# Reading a nanobody interface with CopZ, swap by swap

Our target is the copper chaperone CopZ from Bacteroidota, possibly a single domain of it: MKTKQYKTNINCLGCVEKVTPILNPLVGENNWEVNIRDKNKILTVTNENLNEPTLIEQIKKAGFNIETIK

Our starting binder is this nanobody, numbered sequentially rather than by an antibody scheme: QVQLQESGGGLVQPGGSLTLSCAASGYTSSILAMGWFRQAPGKENEGVAAILTYYGRATYADSVKGRFTISRDNAKDTVYLRMNSLKPEDTAIYYCASSDRVGGINGSYDYWGQGTQVTVSS

Modelled complex:
Amino acid sequence: MKTKQYKTNINCLGCVEKVTPILNPLVGENNWEVNIRDKNKILTVTNENLNEPTLIEQIKKAGFNIETIK
Amino acid sequence: QVQLQESGGGLVQPGGSLTLSCAASGYTSSILAMGWFRQAPGKENEGVAAILTYYGRATYADSVKGRFTISRDNAKDTVYLRMNSLKPEDTAIYYCASSDRVGGINGSYDYWGQGTQVTVSS
């Protein structure tokens, strides 16, 4: 299982509900979490075959920022 | 700080039903998700179901989908796990847990109850 983290601006429960239909099909409904109380609003994803370019593109299309943590 | 207290465990026959309860107390306004986890003898802890406290969206392990339902009573800070069509493989200690993050059964859970035994046997 690979775990990846991203800085985002997903900052509220409604925001999480907006990205849920994007995240569930891409990574699995049990394979992600968002810490909306953290300063960086960290999205954590655990998935062996993550299509990262698609994830980033679709989160941005939903109106949120997302960047990889190096 | 959050304290969690499970109840409702017991012995049930295969095919039977049981409902577990988990009451939260303490700083419950911090809770964004609650979940049920189980550990059978000789096995690792397994996530069963999780629910978001404010939107009620639930997630389940594949092994329990269609048989178990997680629900929440917002007025009482209590979550329930309704277990139907129970199998011997569901025998385990069931733990309630809470999280200050938004995620499913594989997310990070900060507070845990002491567990309640469910035994499915004839």
């Amino acid at each position: 299982m690979k775990t990846k983290q991203y800085k985002t601006n997903i900052n509220c429960l409604g925001c999480v509900e907006k990205v849920t239909p994007i995240l569930n099909p891409l990574v699995g409904e049990n394979n992600w979490e968002v810490n909306i109380r953290d300063k960086n609003k960290i999205l954590t994803v655990t998935n062996e075959n993550l299509n990262e370019p698609t994830l980033i593109e679709q989160i941005k299309k939903a109106g949120f920022n997302i960047e990889t943590i190096k | 700080q959050v304290q969690l207290q499970e109840s409702g465990g017991g012995l049930v026959q295969p095919g039977g039903s049981l409902t577990l309860s988990c009451a939260a107390s303490g700083y419950t306004s911090s809770i964004l998700a609650m979940g049920w986890f189980r550990q059978a003898p000789g096995k690792e802890n397994e996530g069963v179901a999780a629910i978001l406290t404010y939107y009620g969206r639930a997630t389940y392990a594949d092994s329990v989908k269609g048989r178990f339902t997680i629900s929440r009573d917002n007025a009482k800070d209590t979550v329930y796990l309704r277990m139907n069509s129970l199998k011997p493989e569901d025998t385990a200690i069931y733990y309630c847990a809470s999280s200050d993050r938004v995620g499913g059964i594989n997310g990070s859970y900060d507070y845990w109850g002491q567990g309640t035994q469910v035994t499915v046997s004839s």

The site on CopZ spans helix residues L13, V16 and E17, a loop at E29 to N31, a strand from W32 to N35, and then I36 and R37, with M1 and T46 nearby. The nanobody's CDR1 meets L13, I36 and R37, its CDR2 reaches the helix and the loop, and its CDR3 follows the loop and strand.

Every structure and binding outcome here is a computational estimate, and none has been measured. We compare each variant with the parent sequence, meaning the best design up to that point.

## S108I

We begin in CDR3 with S108I, which is strongly disfavored by the calculation. In the parent, S108 hydrogen-bonds to target E33 through both backbone and side chain. The variant has no reliable modelled placement, so we can only infer that a branched, greasy group suits this polar spot poorly.

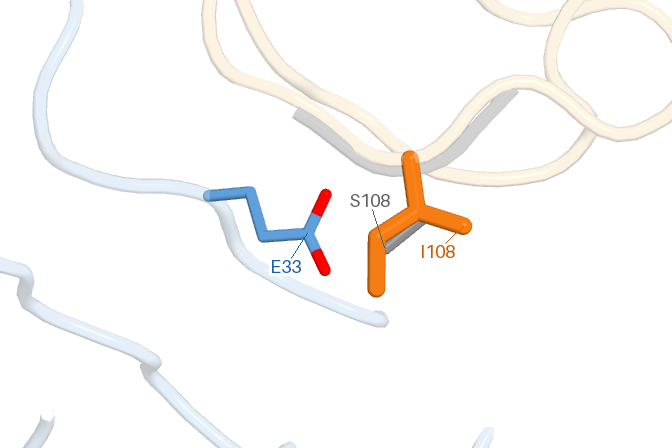
S108I, laid onto the parent's pose near target E33, with the old side chain gray, the new one orange and target residues blue. Only one of the repeated predictions is pictured each time, with dashes for its possible hydrogen bonds; the text follows the consensus of the predictions, so the two can differ.

## T59Y

For T59Y, in CDR2, the predicted effect is positive. Threonine rests against target E29 and hydrogen-bonds to N30. Tyrosine keeps only the E29 contact, and binder K65 loses its salt bridge to E29. The broad ring may cover the loop better, though the contacts alone don't explain the gain. Y59 enters the parent sequence.

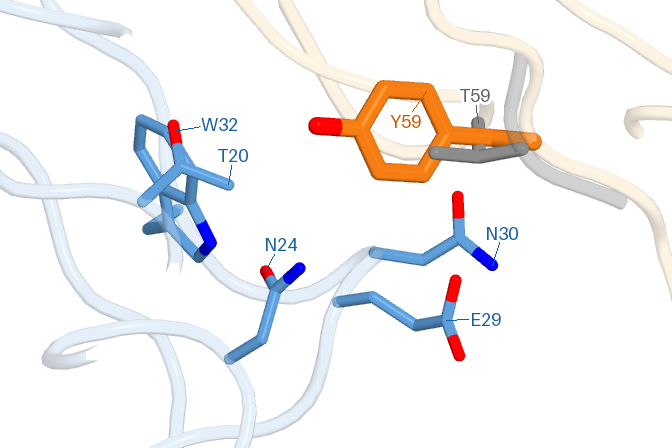
T59Y beside target T20, N24, E29, N30 and W32.

## I105L/N106H

The CDR3 pair I105L/N106H is computed to be unfavorable. Leucine preserves isoleucine's contacts with target N30. Where asparagine simply leans on N30, histidine adds a backbone hydrogen bond to it and also bonds to N31. Binder K65 even regains E29. These richer contacts don't account for the loss, and we cannot separate the swaps. The parent stays.

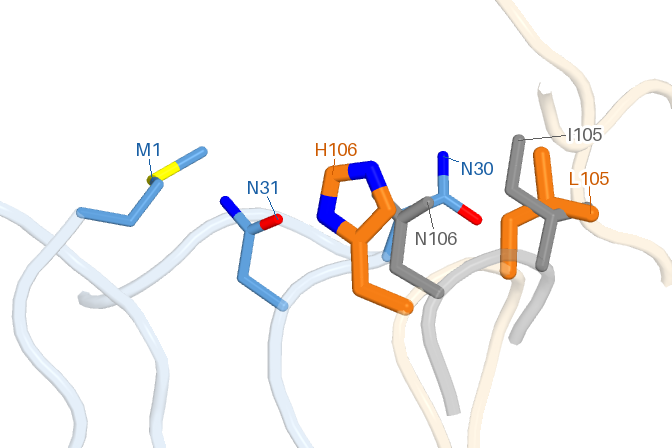
I105L/N106H with target M1, N30 and N31.

## N106G

N106G is favored by the calculation. Asparagine's packing against target N30 gives way to a hydrogen bond between the two backbones. Glycine may let CDR3 settle against the loop, which suggests that the main chain matters here. We carry G106 forward.

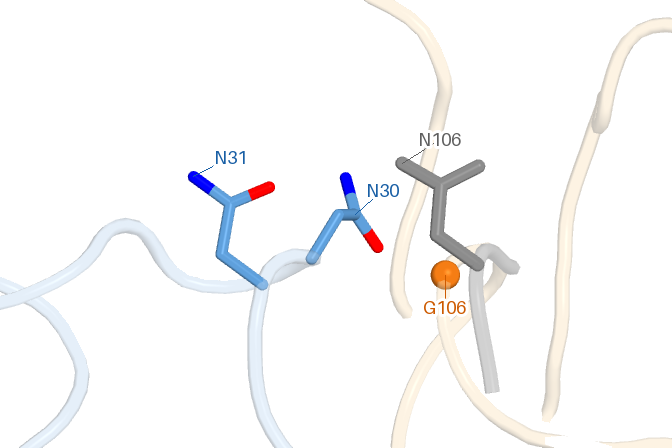
N106G next to target N30 and N31.

## L32Y

Over in CDR1, L32Y has a negative predicted effect. Tyrosine touches the same target residues as leucine, L13, I36 and R37, but binder S30 loses its backbone hydrogen bond to R37. The larger ring may nudge CDR1 out of position, and we keep leucine.

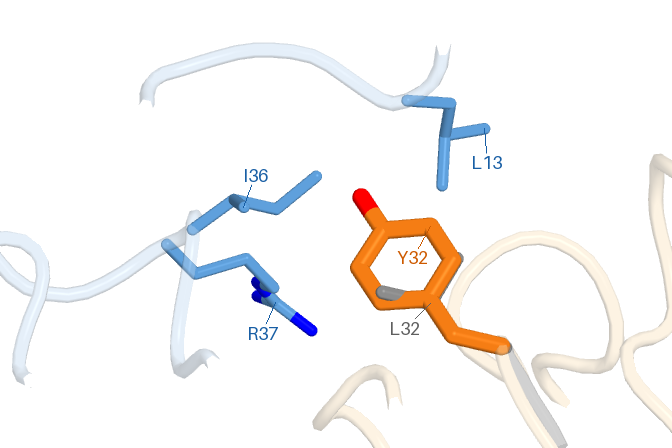
L32Y among target L13, I36 and R37.

## G103I

The calculation strongly disfavors G103I. This CDR3 glycine only grazes target W32 and E33, yet with isoleucine the complex cannot be modelled with confidence. Perhaps there is no room for a side chain, or the loop needs a bend that glycine allows. G103 remains.

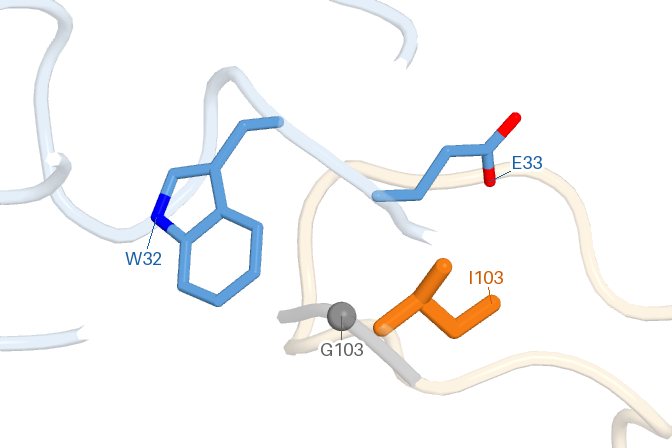
G103I near target W32 and E33.

## G107H

G107H, further along CDR3, is computed to be highly unfavorable. The glycine just brushes target E33, and histidine leaves us without a trustworthy arrangement to inspect. Crowding or a distorted loop is plausible, so a residue with little contact may still matter. The parent is unchanged.

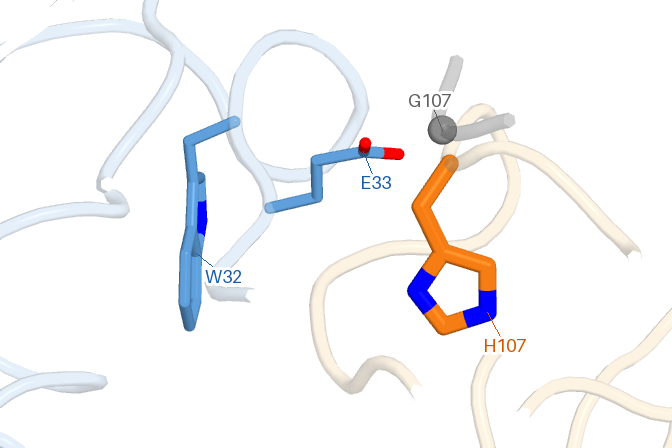
G107H alongside target W32 and E33.

## Y55K

With Y55K, in CDR2, the predicted effect is positive. Tyrosine lies across target L13, G14 and E17. Lysine makes no lasting contact in this model, while neighboring binder Y54 now leans on E17. That adjustment may help, as may a positive charge near the glutamate. K55 joins the parent.

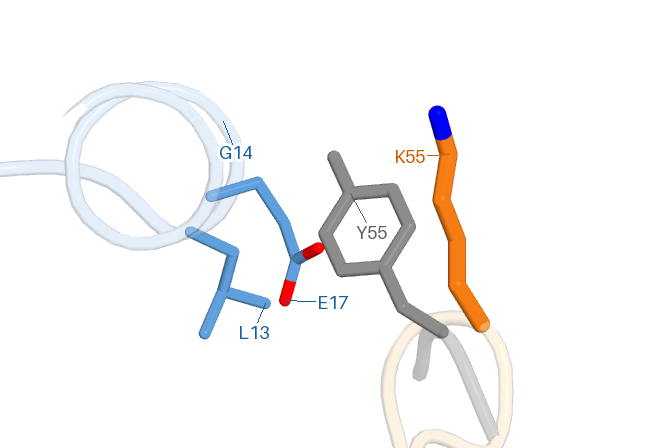
Y55K by target L13, G14 and E17.

## R57S/I105L

R57S/I105L is disfavored by the calculation. In CDR2, arginine forms a salt bridge with target E17 and touches T20, and serine does neither. L105 retains the N30 contacts. Elsewhere, binder Y54 slips off E17, Y60 loses its backbone bond to N30, and K65 loses its intermittent bridge to E29. The interface appears to loosen, but either swap could be responsible, and neither is kept.

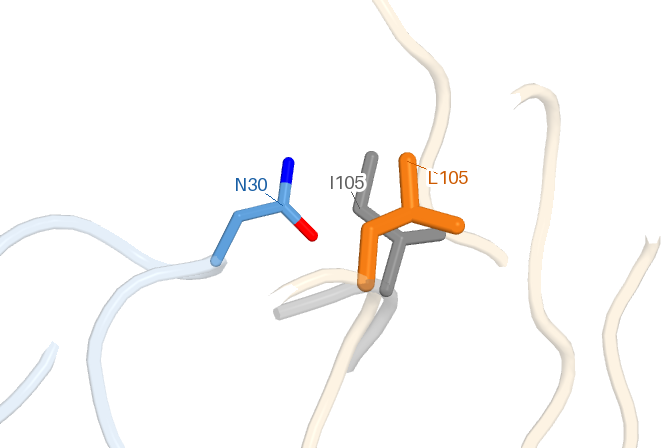
The I105L swap beside target N30.

## Y59T

The reversion Y59T is computed to be unfavorable. Threonine still touches target E29 and recovers its hydrogen bond to N30, while binder R57 loses contact with T20. Tyrosine is thus preferred in two backgrounds, suggesting that its shape is worth more than that bond. Y59 stays.

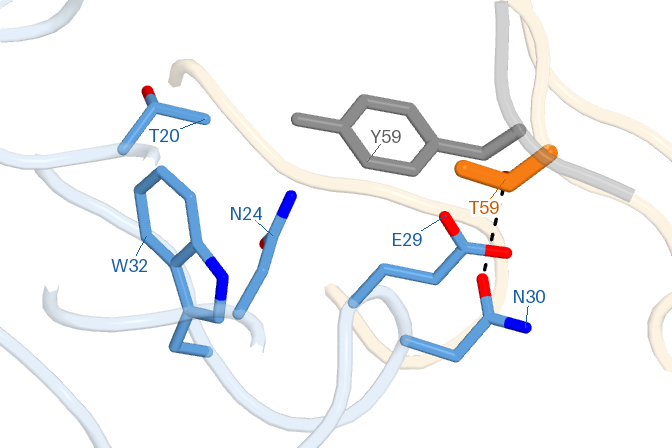
Y59T with target T20, N24, E29, N30 and W32.

## A33R/R57S

The calculation favors A33R/R57S. In CDR1, alanine has no stable partner, whereas arginine forms a salt bridge with target E33. Binder R101 gives up its own bridge to E33 and gains contact with V34. Serine again drops the E17 and T20 contacts, and binder Y54's packing on E17 and K65's bridge to E29 go too.

The new charge pair is an appealing explanation, but neither swap is tested alone. Both pass into the parent sequence.

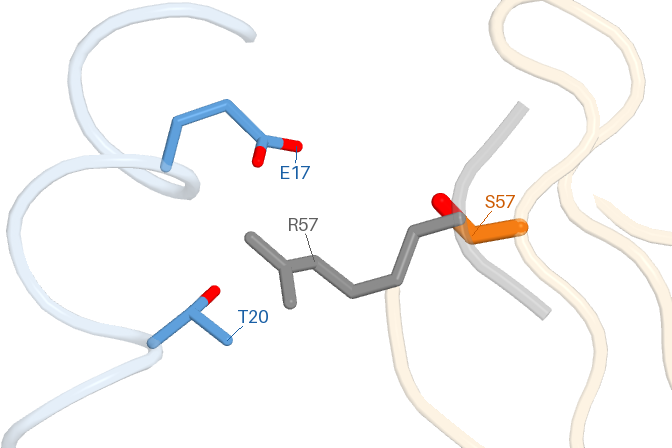
The R57S swap near target E17 and T20.

## S30D

For S30D, in CDR1, the predicted effect is essentially neutral. You might expect aspartate to pair with target R37, but it just keeps serine's backbone hydrogen bond. That bond needs no particular side chain, which may explain the indifference. We retain S30.

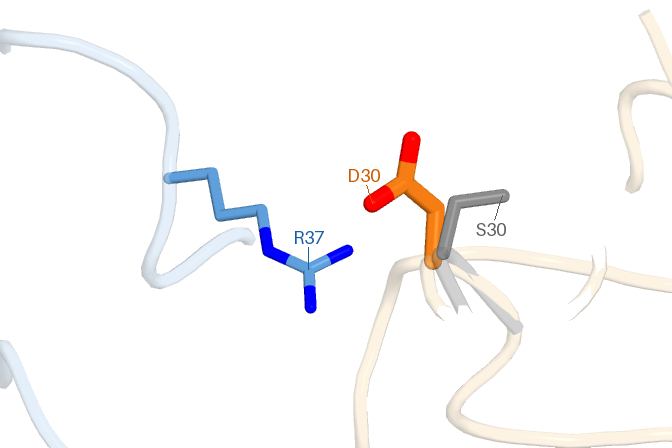
S30D next to target R37.

## Y54L

Y54L, in CDR2, is computed to be unfavorable. In the current parent, tyrosine contacts target L13 and hydrogen-bonds to E17, and leucine keeps only L13. Binder V102 gains L13 and I36, and K65 regains E29, yet the variant falls behind and is set aside.

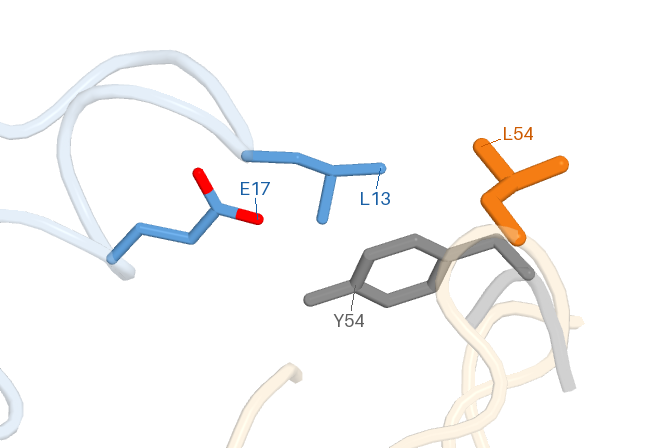
Y54L facing target L13 and E17.

## Y54A

Y54A leaves the calculated outcome about where it was. Alanine loses the bond to target E17 and scarcely reaches L13, which binder V102 now contacts. So the missing hydrogen bond is unlikely to explain leucine's result by itself, and leucine's shape may simply fit poorly. The parent keeps tyrosine.

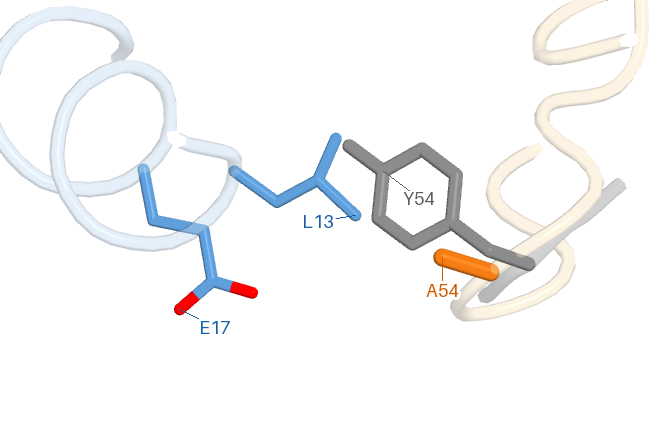
Y54A facing target L13 and E17.

## Y54V/G106R

The predicted effect of Y54V/G106R is positive. Valine holds on to target L13 but gives up the E17 bond. Arginine keeps glycine's backbone bond to N30, adds a hydrogen bond to N31 and reaches T46. Binder V102 gains L13, and G104 pairs its backbone with target W32.

Position 106 can evidently accommodate a long side chain, and CDR3 seems to sit more snugly along the strand. We cannot divide the credit, and both swaps are carried forward.

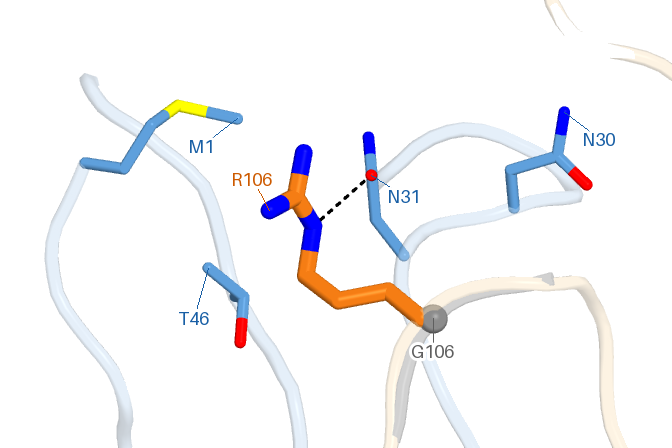
The G106R swap with target M1, N30, N31 and T46.

## D100W/S108M

D100W/S108M, both in CDR3, is strongly disfavored by the calculation. Tryptophan, like aspartate, only skims target N35 and R37. Methionine keeps the backbone bond to E33, while binder R101 loses V34. These modest changes don't explain so large a drop. A greasy residue at 108 echoes S108I, but tryptophan could equally be the cause. The parent stands.

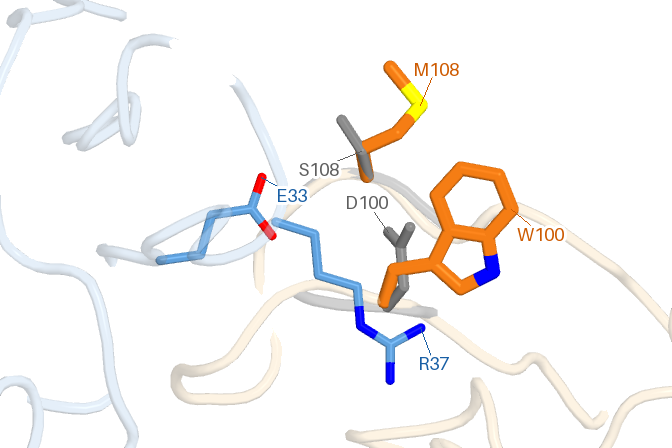
D100W/S108M near target E33 and R37.

## The resulting design

The best design overall carries A33R/Y54V/Y55K/R57S/T59Y/N106R: QVQLQESGGGLVQPGGSLTLSCAASGYTSSILRMGWFRQAPGKENEGVAAILTVKGSAYYADSVKGRFTISRDNAKDTVYLRMNSLKPEDTAIYYCASSDRVGGIRGSYDYWGQGTQVTVSS

It is computed to be far more favorable than the start, with a confidently modelled interface. In this model, binder K55 does form a salt bridge with target E17, and K65 pairs with E29.

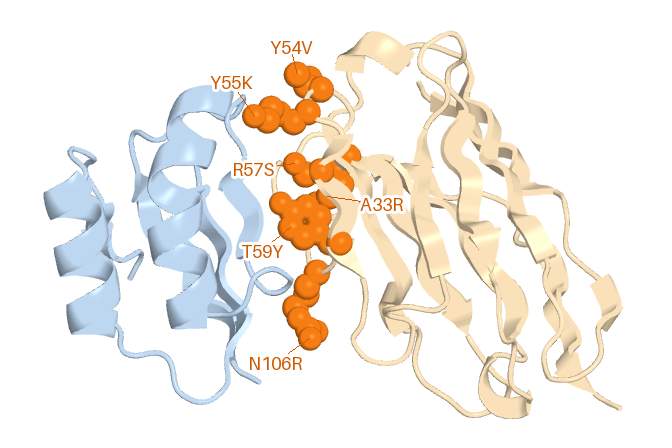
The final complex, with CopZ pale blue, the nanobody pale orange and the side chains that differ from the start as orange spheres.

## What CopZ asks of a binder

The predictions favor a CDR3 that follows the target's loop and strand through backbone hydrogen bonds: binder V102 to V34, G104 to W32, I105 and R106 to N30, and S108 to E33. They favor keeping glycine at 103 and 107 and serine at 108. At 106, glycine is preferred to asparagine, and arginine does well alongside V54.

Around the target's hydrophobic L13, V16 and I36, the favored design places compact nonpolar side chains, binder L32, V54 and V102. It meets the acidic residues with positive charge: binder R33 at E33, K55 at E17 and K65 at E29, where tyrosine at 59 is also preferred.

The calculations argue against bulk at 103 and 107, isoleucine at 108, tyrosine at 32 and leucine at 54. I105L, N106H, D100W and S108M appear only in disfavored pairs, so their individual effects remain uncertain. Above all, the predictions seem to reward a well-seated CDR3, and an extra contact does not guarantee a better design.